Mutating a minibinder against DNA polymerase III subunit chi

The target, subunit chi from Alphaproteobacteria: MSLEQAAFYHLQKTGVLDSLPALVDKIYGLGLRTFIFHQDRGFLQELDRVLWTYTPLSFIPHGVLGSDSPEKLSFSPVWLSNDLSKSDDFDVLVALSPYPVEEISEKIKRVVDMFDGTLETDVQQARDRWQAFSKNKTPCVYWTQSLEGKWEKTFERKAS

The starting binder, 94 residues long: MKKEEELEKDAEKFIKKVLFFLRNFGGGIEETLKYIEFRIKDKPFNKESYEEYKKALEIAKKKVENLPEDEKKFLKKVIERLEKKLEELKKEEQ

Predicted structure:
């Protein structure tokens, strides 16, 4: 597996639903196809609503696997899914639930790993994933959210 | 005030992202309208958000006039469809 980068986002001030839309919007604006993974279907349904409503004219075309038609999904640059095995042919994986690093599709070029930094178990699990990416020689960057909600780069491991 | 400035940015981004979708993901006008109708159909719609949405569309409509003719025609159809759907939703609340 030859990932270009794994970027970790340690949340402290805001929740995932508050922080993720701007990031997904940015990725979409770069022309990258994005697969958003969360194991809980209810969370994906809420994210679906949030992506459509976070600004009056927000426009991030997306579809939810298992809910939306295959036709709609075929034109969707962003997929929301609880089945990581469906992430083939995407540029970016946005992982919002724990996942086995070794099961990431070889076609994924970048991973965004966003987790609740206020939960010790989530932080430790993210560190374990960081270590796994590092063993695979993947460049990694770690962003920590300040108390004001700003993202600060606190760690970086460049390619080797 | 600052709210109006945010609506200006929202309208500018909307125009760019709709055109970007068309250019980069193979979406035609019908696929674009399907996504936009999901936006309107989603439930958090009240009088306050209606006025914001209507105002943002009017701003977008003005900005579209500065586009090349093909893009202008496409975006006018998109905006017109949104205005129609918005008015349908307003009537259903009455």
């Amino acid at each position: 597996m030859s990932l270009e980068q794994a970027a970790f986002y340690h949340l402290q001030k805001t929740g995932v639903l508050d922080s993720l839309p701007a990031l997904v919007d940015k990725i979409y604006g770069l022309g990258l196809r994005t697969f958003i993974f969360h194991q809980d279907r209810g969370f994906l349904q809420e994210l679906d609503r949030v992506l459509w409503t976070y600004t009056p004219l927000s426009f991030i075309p997306h579809g939810v696997l298992g809910s939306d038609s295959p036709e709609k999904l075929s034109f969707s640059p962003v997929w929301l899914s609880n089945d990581l095995s469906k992430s083939d042919d995407f540029d970016v994986l946005v992982a919002l639930s724990p996942y086995p690093v070794e099961e990431i599709s070889e076609k994924i070029k970048r991973v965004v790993d966003m987790f609740d930094g206020t939960l010790e178990t989530d932080v430790q699990q993210a560190r374990d994933r960081w270590q796994a990416f590092s063993k695979n020689k993947t460049p990694c960057v770690y962003w920590t959210q300040s108390l004001e909600g700003k993202w600060e780069k606190t760690f970086e491991r460049k390619a080797s | 005030m600052k709210k109006e400035e945010e609506l200006e940015k929202d309208a500018e981004k909307f125009i760019k992202k709709v055109l970007f979708f068309l250019r980069n993901f193979g979406g035609g006008i019908e696929e674009t309208l399907k996504y936009i109708e999901f936006r309107i159909k989603d439930k958090p719609f009240n009088k306050e958000s209606y006025e914001e949405y209507k105002k943002a569309l009017e701003i977008a409509k003005k900005k579209v006039e500065n586009l090349p003719e093909d893009e202008k025609k496409f975006l006018k159809k998109v905006i017109e469809r949104l205005e129609k759907k918005l008015e349908e939703l307003k009537k259903e609340e009455q």

The site on chi centres on a loop from Thr55 to Pro61, bordered by Asp25, Tyr28, Trp52 and the stretch from Glu71 to Pro77. The binder meets it with helices 1, 2 and 3. All structures and changes in binding here come from prediction, with nothing measured in the lab.

Each variant is built on the running best, initially the starting binder, and compared with it. Mutations are always in the binder, and residues are the binder's unless marked as the target's.

1. D10I, Y53L and A56T change residues around target Leu57. Asp10 hydrogen-bonds to its backbone and to target Thr55, while Tyr53 and Ala56 lie against it. The modelled interface deteriorates. Leu53 and Thr56 keep their packing, but Ile10 only rests on target Pro56. The lost hydrogen bonds may contribute, though the three mutations cannot be separated.

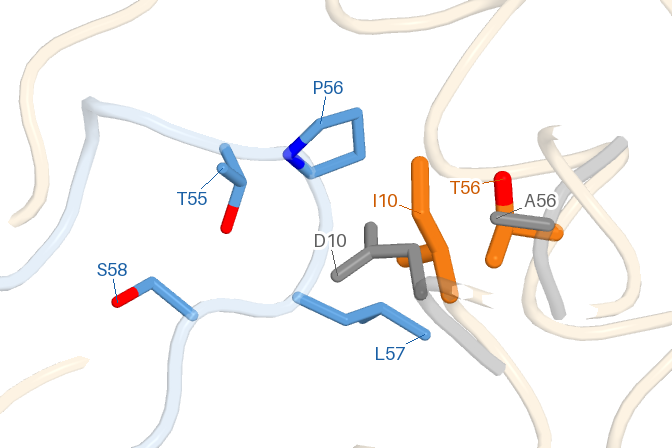
D10I and A56T beside target Thr55 to Ser58, with old side chains gray, new ones orange and target residues blue. These views use one predicted model apiece and draw its polar contacts as dashes; the description keeps to bonds found in a majority of the models.

2. D10R replaces the same aspartate, F38L a ring lying on target Trp52, and A60Q a residue that grazes target Leu57. This is a far poorer predicted binder. It cannot be placed reliably on the target, so contacts offer no explanation, although a long, positive arginine may fit badly where a short acid sat.

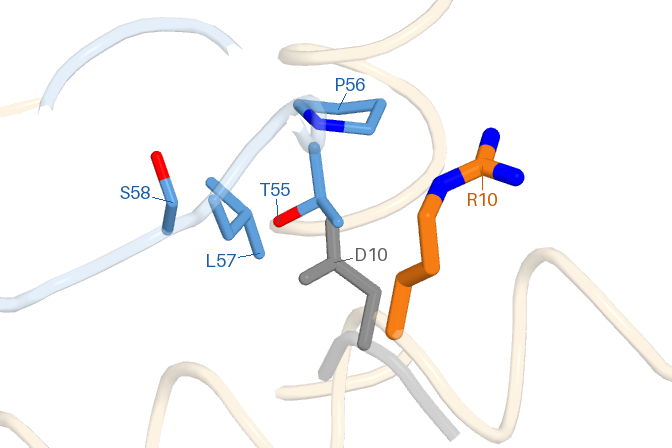
D10R near target Thr55 to Ser58, with the variant laid onto the earlier design's pose.

3. F14L and F20S remove two rings from helix 1. Phe14 touches target Leu57, and Phe20 covers target Tyr28, Gly29 and Gly31. The result is a poorer predicted binder. Leu14 holds its contact, but Ser20 reaches only target Tyr28, and Asp10 loses its hold on the loop. Glycines leave backbone exposed, which a broad ring probably covers better than serine can.

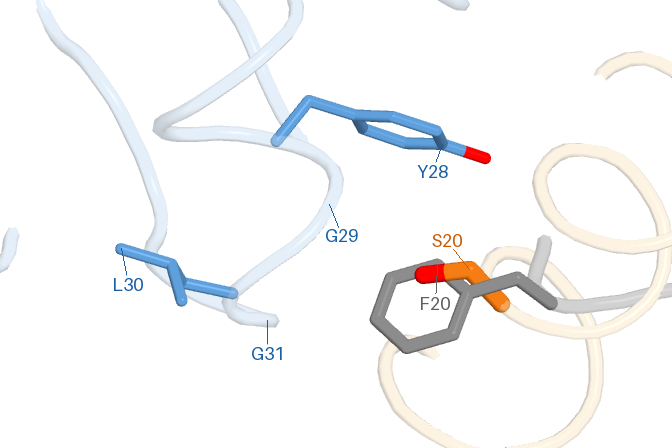
F20S against target Tyr28 to Gly31.

4. D10E lengthens the acid at target Thr55 and Leu57, and F21Y adds a hydroxyl to a ring resting on target Phe59 and Pro61. The modelled interface deteriorates. Yet Glu10 keeps the hydrogen bonds and adds one to the backbone of target Ser58, while Tyr21 bonds to the backbone of target Phe75. These contacts do not explain the decline; perhaps burying the polar groups costs more than their bonds repay.

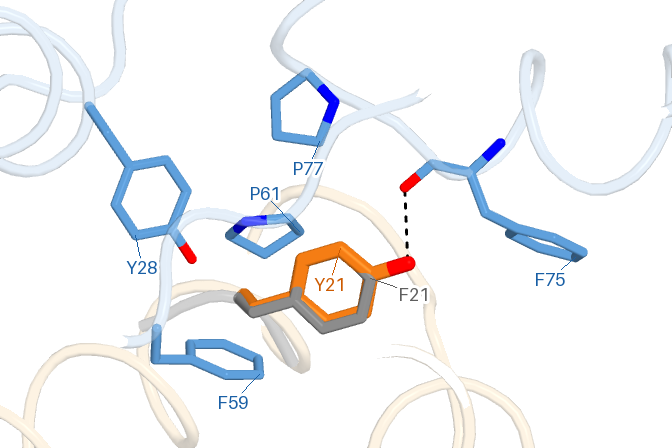
F21Y among target Tyr28, Phe59, Pro61, Phe75 and Pro77.

5. G27M, R39T and A56V come together. Gly27 sits in a loop near target Phe75, Ala56 touches target Leu57, and Arg39 hydrogen-bonds to the backbone of target Trp52, Thr55 and Pro56. The modelled interface deteriorates sharply. Met27 and Val56 pack against their neighbours, but Thr39 merely touches target Trp52, and Asp10's bonds disappear too. Threonine lacks arginine's reach to backbone carbonyls, a likely part of the loss.

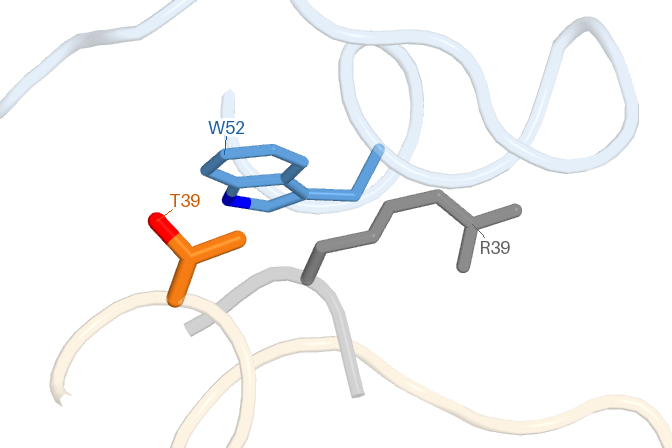
R39T beside target Trp52, with the old binder laid onto the new pose.

6. G27K, F38L and E52N alter the glycine near target Phe75, the ring on target Trp52 and a glutamate at the fringe of target Pro56. The modelled interface improves, and all three enter the running best. Lys27 hydrogen-bonds to target Ser74 and lies along target Phe75, while Leu38 and Asn52 make little contact. Salt bridges also appear from Lys13 to target Asp25 and from Asp42 to target Lys72. Lysine's greasy stem and polar tip plausibly suit this edge, though no mutation can be credited alone.

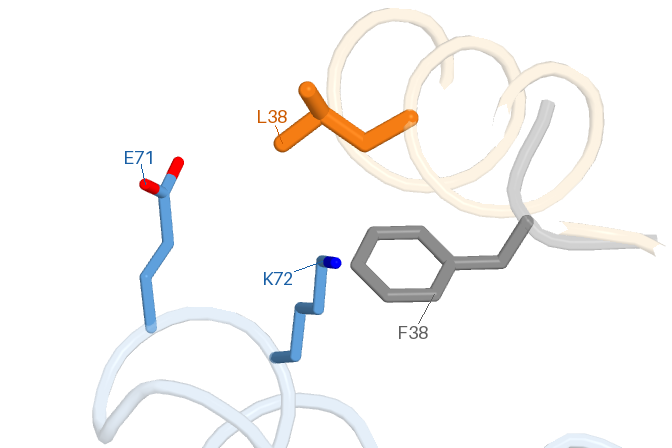
F38L near target Glu71 and Lys72, with the old binder laid onto the new pose.

7. A60R enlarges the alanine just within reach of target Leu57, and L82W enlarges a helix 4 residue with no lasting target contact. This variant is a much poorer predicted binder. Trp82 reaches target Leu57, Arg60 finds no steady partner, and Asp10 loses its bonds and packing. The added bulk may disturb how the helices cradle the target loop.

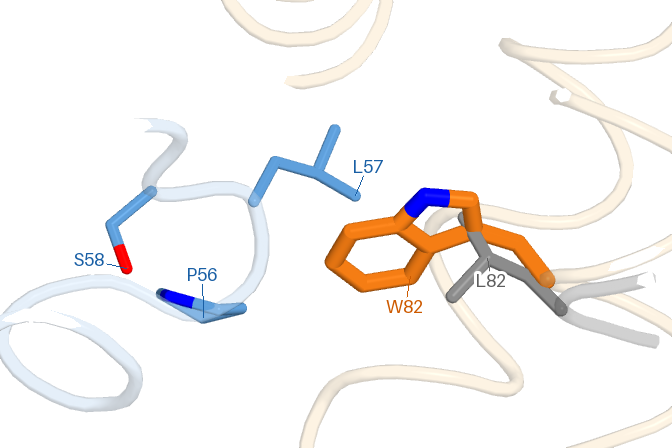
L82W beside target Pro56, Leu57 and Ser58.

8. D10S shortens the residue bonded to target Thr55 and Leu57, while F45Y and K73E change positions that make no steady target contact. The modelled interface deteriorates greatly. Ser10 only brushes the loop, Tyr45 and Glu73 stay clear of the target, and Lys43 leaves target Trp52. Serine may be too small to bond or pack here, though the other mutations could act through the binder's fold.

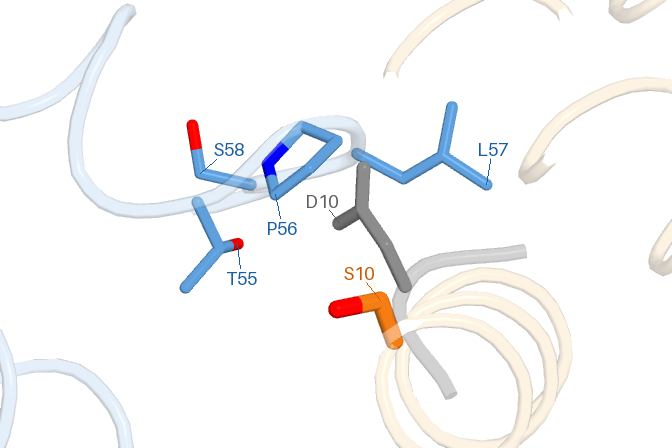
D10S facing target Thr55 to Ser58.

9. F21L changes the ring on target Phe59, Pro61 and Phe75, and K27S changes the lysine at target Ser74 and Phe75. A poorer predicted binder results. Leu21 keeps target Phe59 and Pro61 but falls short of target Phe75, which Ser27 hardly reaches either, and the bond to target Ser74 goes. Thinner cover over that aromatic ring is a plausible cause.

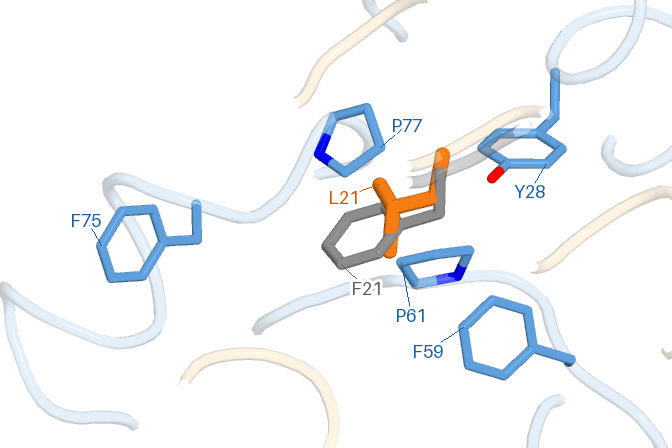
F21L among target Tyr28, Phe59, Pro61, Phe75 and Pro77.

10. K17L and K27D replace two lysines. Lys17 forms a salt bridge with target Asp25 and lies across target Tyr28 and Phe59; Lys27 bonds to target Ser74. The variant is a far poorer predicted binder, with no dependable pose from which to read contacts. Leucine cannot pair with an acid, and aspartate lacks lysine's long stem, so the two losses may compound.

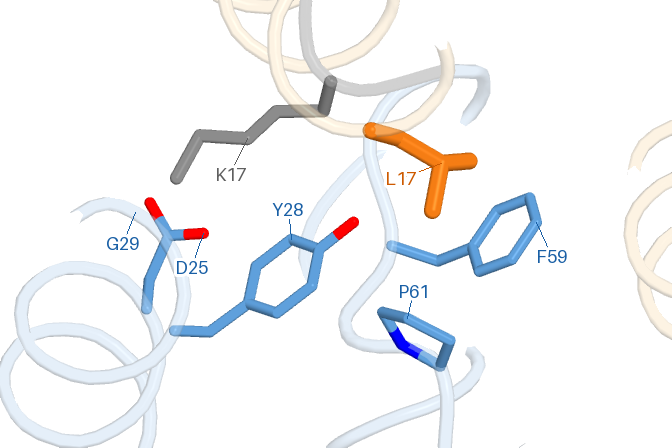
K17L near target Asp25, Tyr28, Gly29, Phe59 and Pro61.

11. E31G removes a side chain that skims target Phe75, and K43M replaces a loop lysine lying on target Trp52. This is a better predicted binder, and both mutations join the running best. Met43 stays on the tryptophan and Gly31 makes little contact. Phe14 gains target Phe59, and Tyr35 regains target Pro61 while losing its bond to target Ser76. Uncharged methionine may suit the indole ring, or removing an acid near target Glu71 may help.

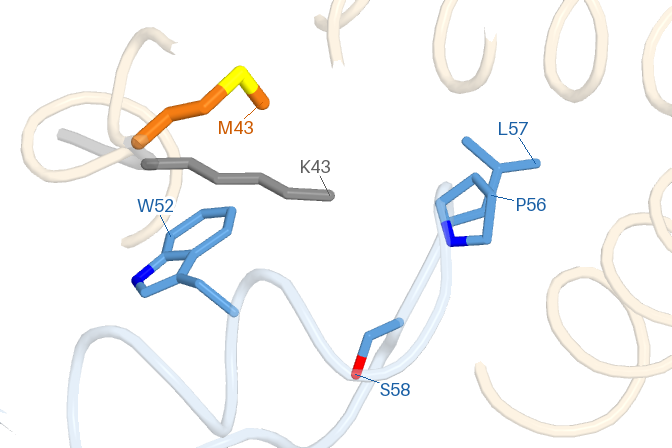
K43M with target Trp52, Pro56, Leu57 and Ser58.

12. D10Y puts a ring in place of the aspartate bonded to target Thr55 and Leu57, and P44Q replaces a proline touching target Trp52. The modelled interface is essentially unchanged, and neither mutation is kept. Tyr10 packs against target Thr55 and Pro56 without the hydrogen bonds, and Gln44 has no lasting contact. Asp10's bonds therefore seem replaceable, perhaps by a ring's broad packing.

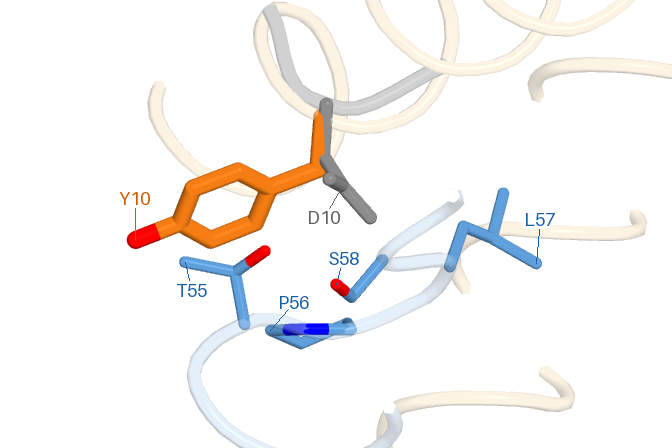
D10Y against target Thr55 to Ser58.

13. K17L is combined with F25D and Y35F. Lys17 pairs with target Asp25, Phe25 covers target Tyr28, Gly31 and Pro77, and Tyr35 rests on target Pro61 and Phe75. The modelled interface deteriorates. Leu17 keeps its packing but loses the salt bridge. Asp25 of the binder pairs with target Arg33 but leaves target Tyr28 and Gly31, while Phe35 packs more widely than before. The gains apparently fail to offset the losses along helix 1.

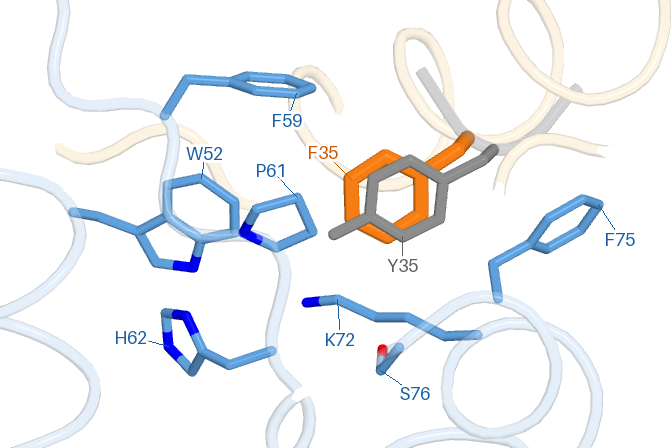
Y35F among target Trp52, Phe59, Pro61, His62, Lys72, Phe75 and Ser76.

14. G31F and Y35S move a ring one turn along helix 2, from Tyr35, on target Pro61 and Phe75, to Gly31, which scarcely meets target Phe75. The outcome is a poorer predicted binder. The pose shifts, with Phe31 on target Glu71, Lys72 and Phe75, and Ser35 touching target Trp52 and bonding to target Lys72. Helix 1 loses contacts, suggesting that the relocated ring seats the binder less well.

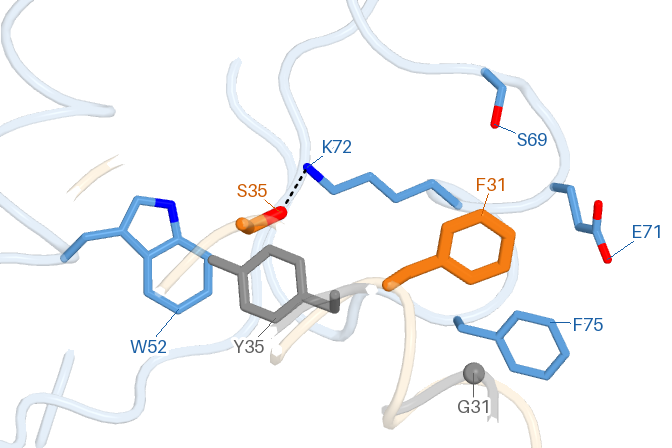
Y35S and G31F near target Trp52, Ser69, Glu71, Lys72 and Phe75, with the old binder laid onto the new pose.

15. K17R, F25L and L57M replace the lysine paired with target Asp25, the ring over target Tyr28, Gly31 and Pro77, and the binder leucine facing target Leu57. The modelled interface holds level, and the running best stands. Arg17 preserves the salt bridge and packing, Met57 keeps its contact, and Leu25 touches only target Pro77. Retaining charge and hydrophobic character probably explains the tolerance.

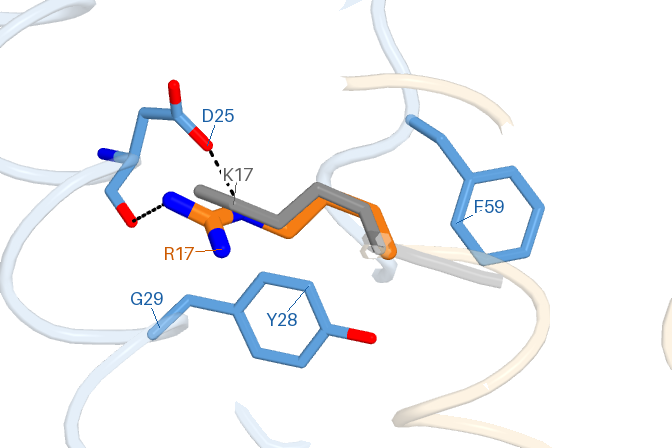
K17R with target Asp25, Tyr28, Gly29 and Phe59.

The best design overall is variant 11, which carries G27K, E31G, F38L, K43M and E52N. It is a far better predicted binder than the start, and its interface is modelled with confidence.

Its sequence: MKKEEELEKDAEKFIKKVLFFLRNFGKGIEGTLKYIELRIKDMPFNKESYENYKKALEIAKKKVENLPEDEKKFLKKVIERLEKKLEELKKEEQ

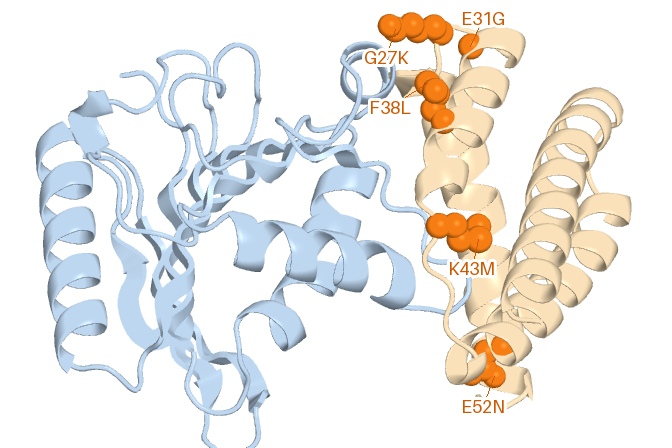
The final complex, with the target pale blue, the binder pale orange and side chains that differ from the start as orange spheres.

Since every variant combines mutations, the preferences of single positions remain inferences. The predictions favor hydrophobic cover over target Leu57, Phe59 and Pro61, supplied by Phe14, Val18, Phe21, Tyr35, Ile36, Tyr53, Ala56 and the binder's own Leu57. They also favor a ring at position 20 over target Tyr28 and its neighbouring glycines, phenylalanine or leucine at 25, and methionine at 43 against target Trp52.

Around this core, the favored side chains are lysine or arginine at 17 for target Asp25, lysine at 27 for target Ser74 and Phe75, and arginine at 39 for the loop backbone. Position 10 does best with aspartate, or possibly tyrosine. The predictions argue against shrinking residues 20, 21, 27, 35 or 39, removing the positive charge at 17, or adding bulk at 60 and 82. Extra contacts alone do not reliably make a better predicted binder.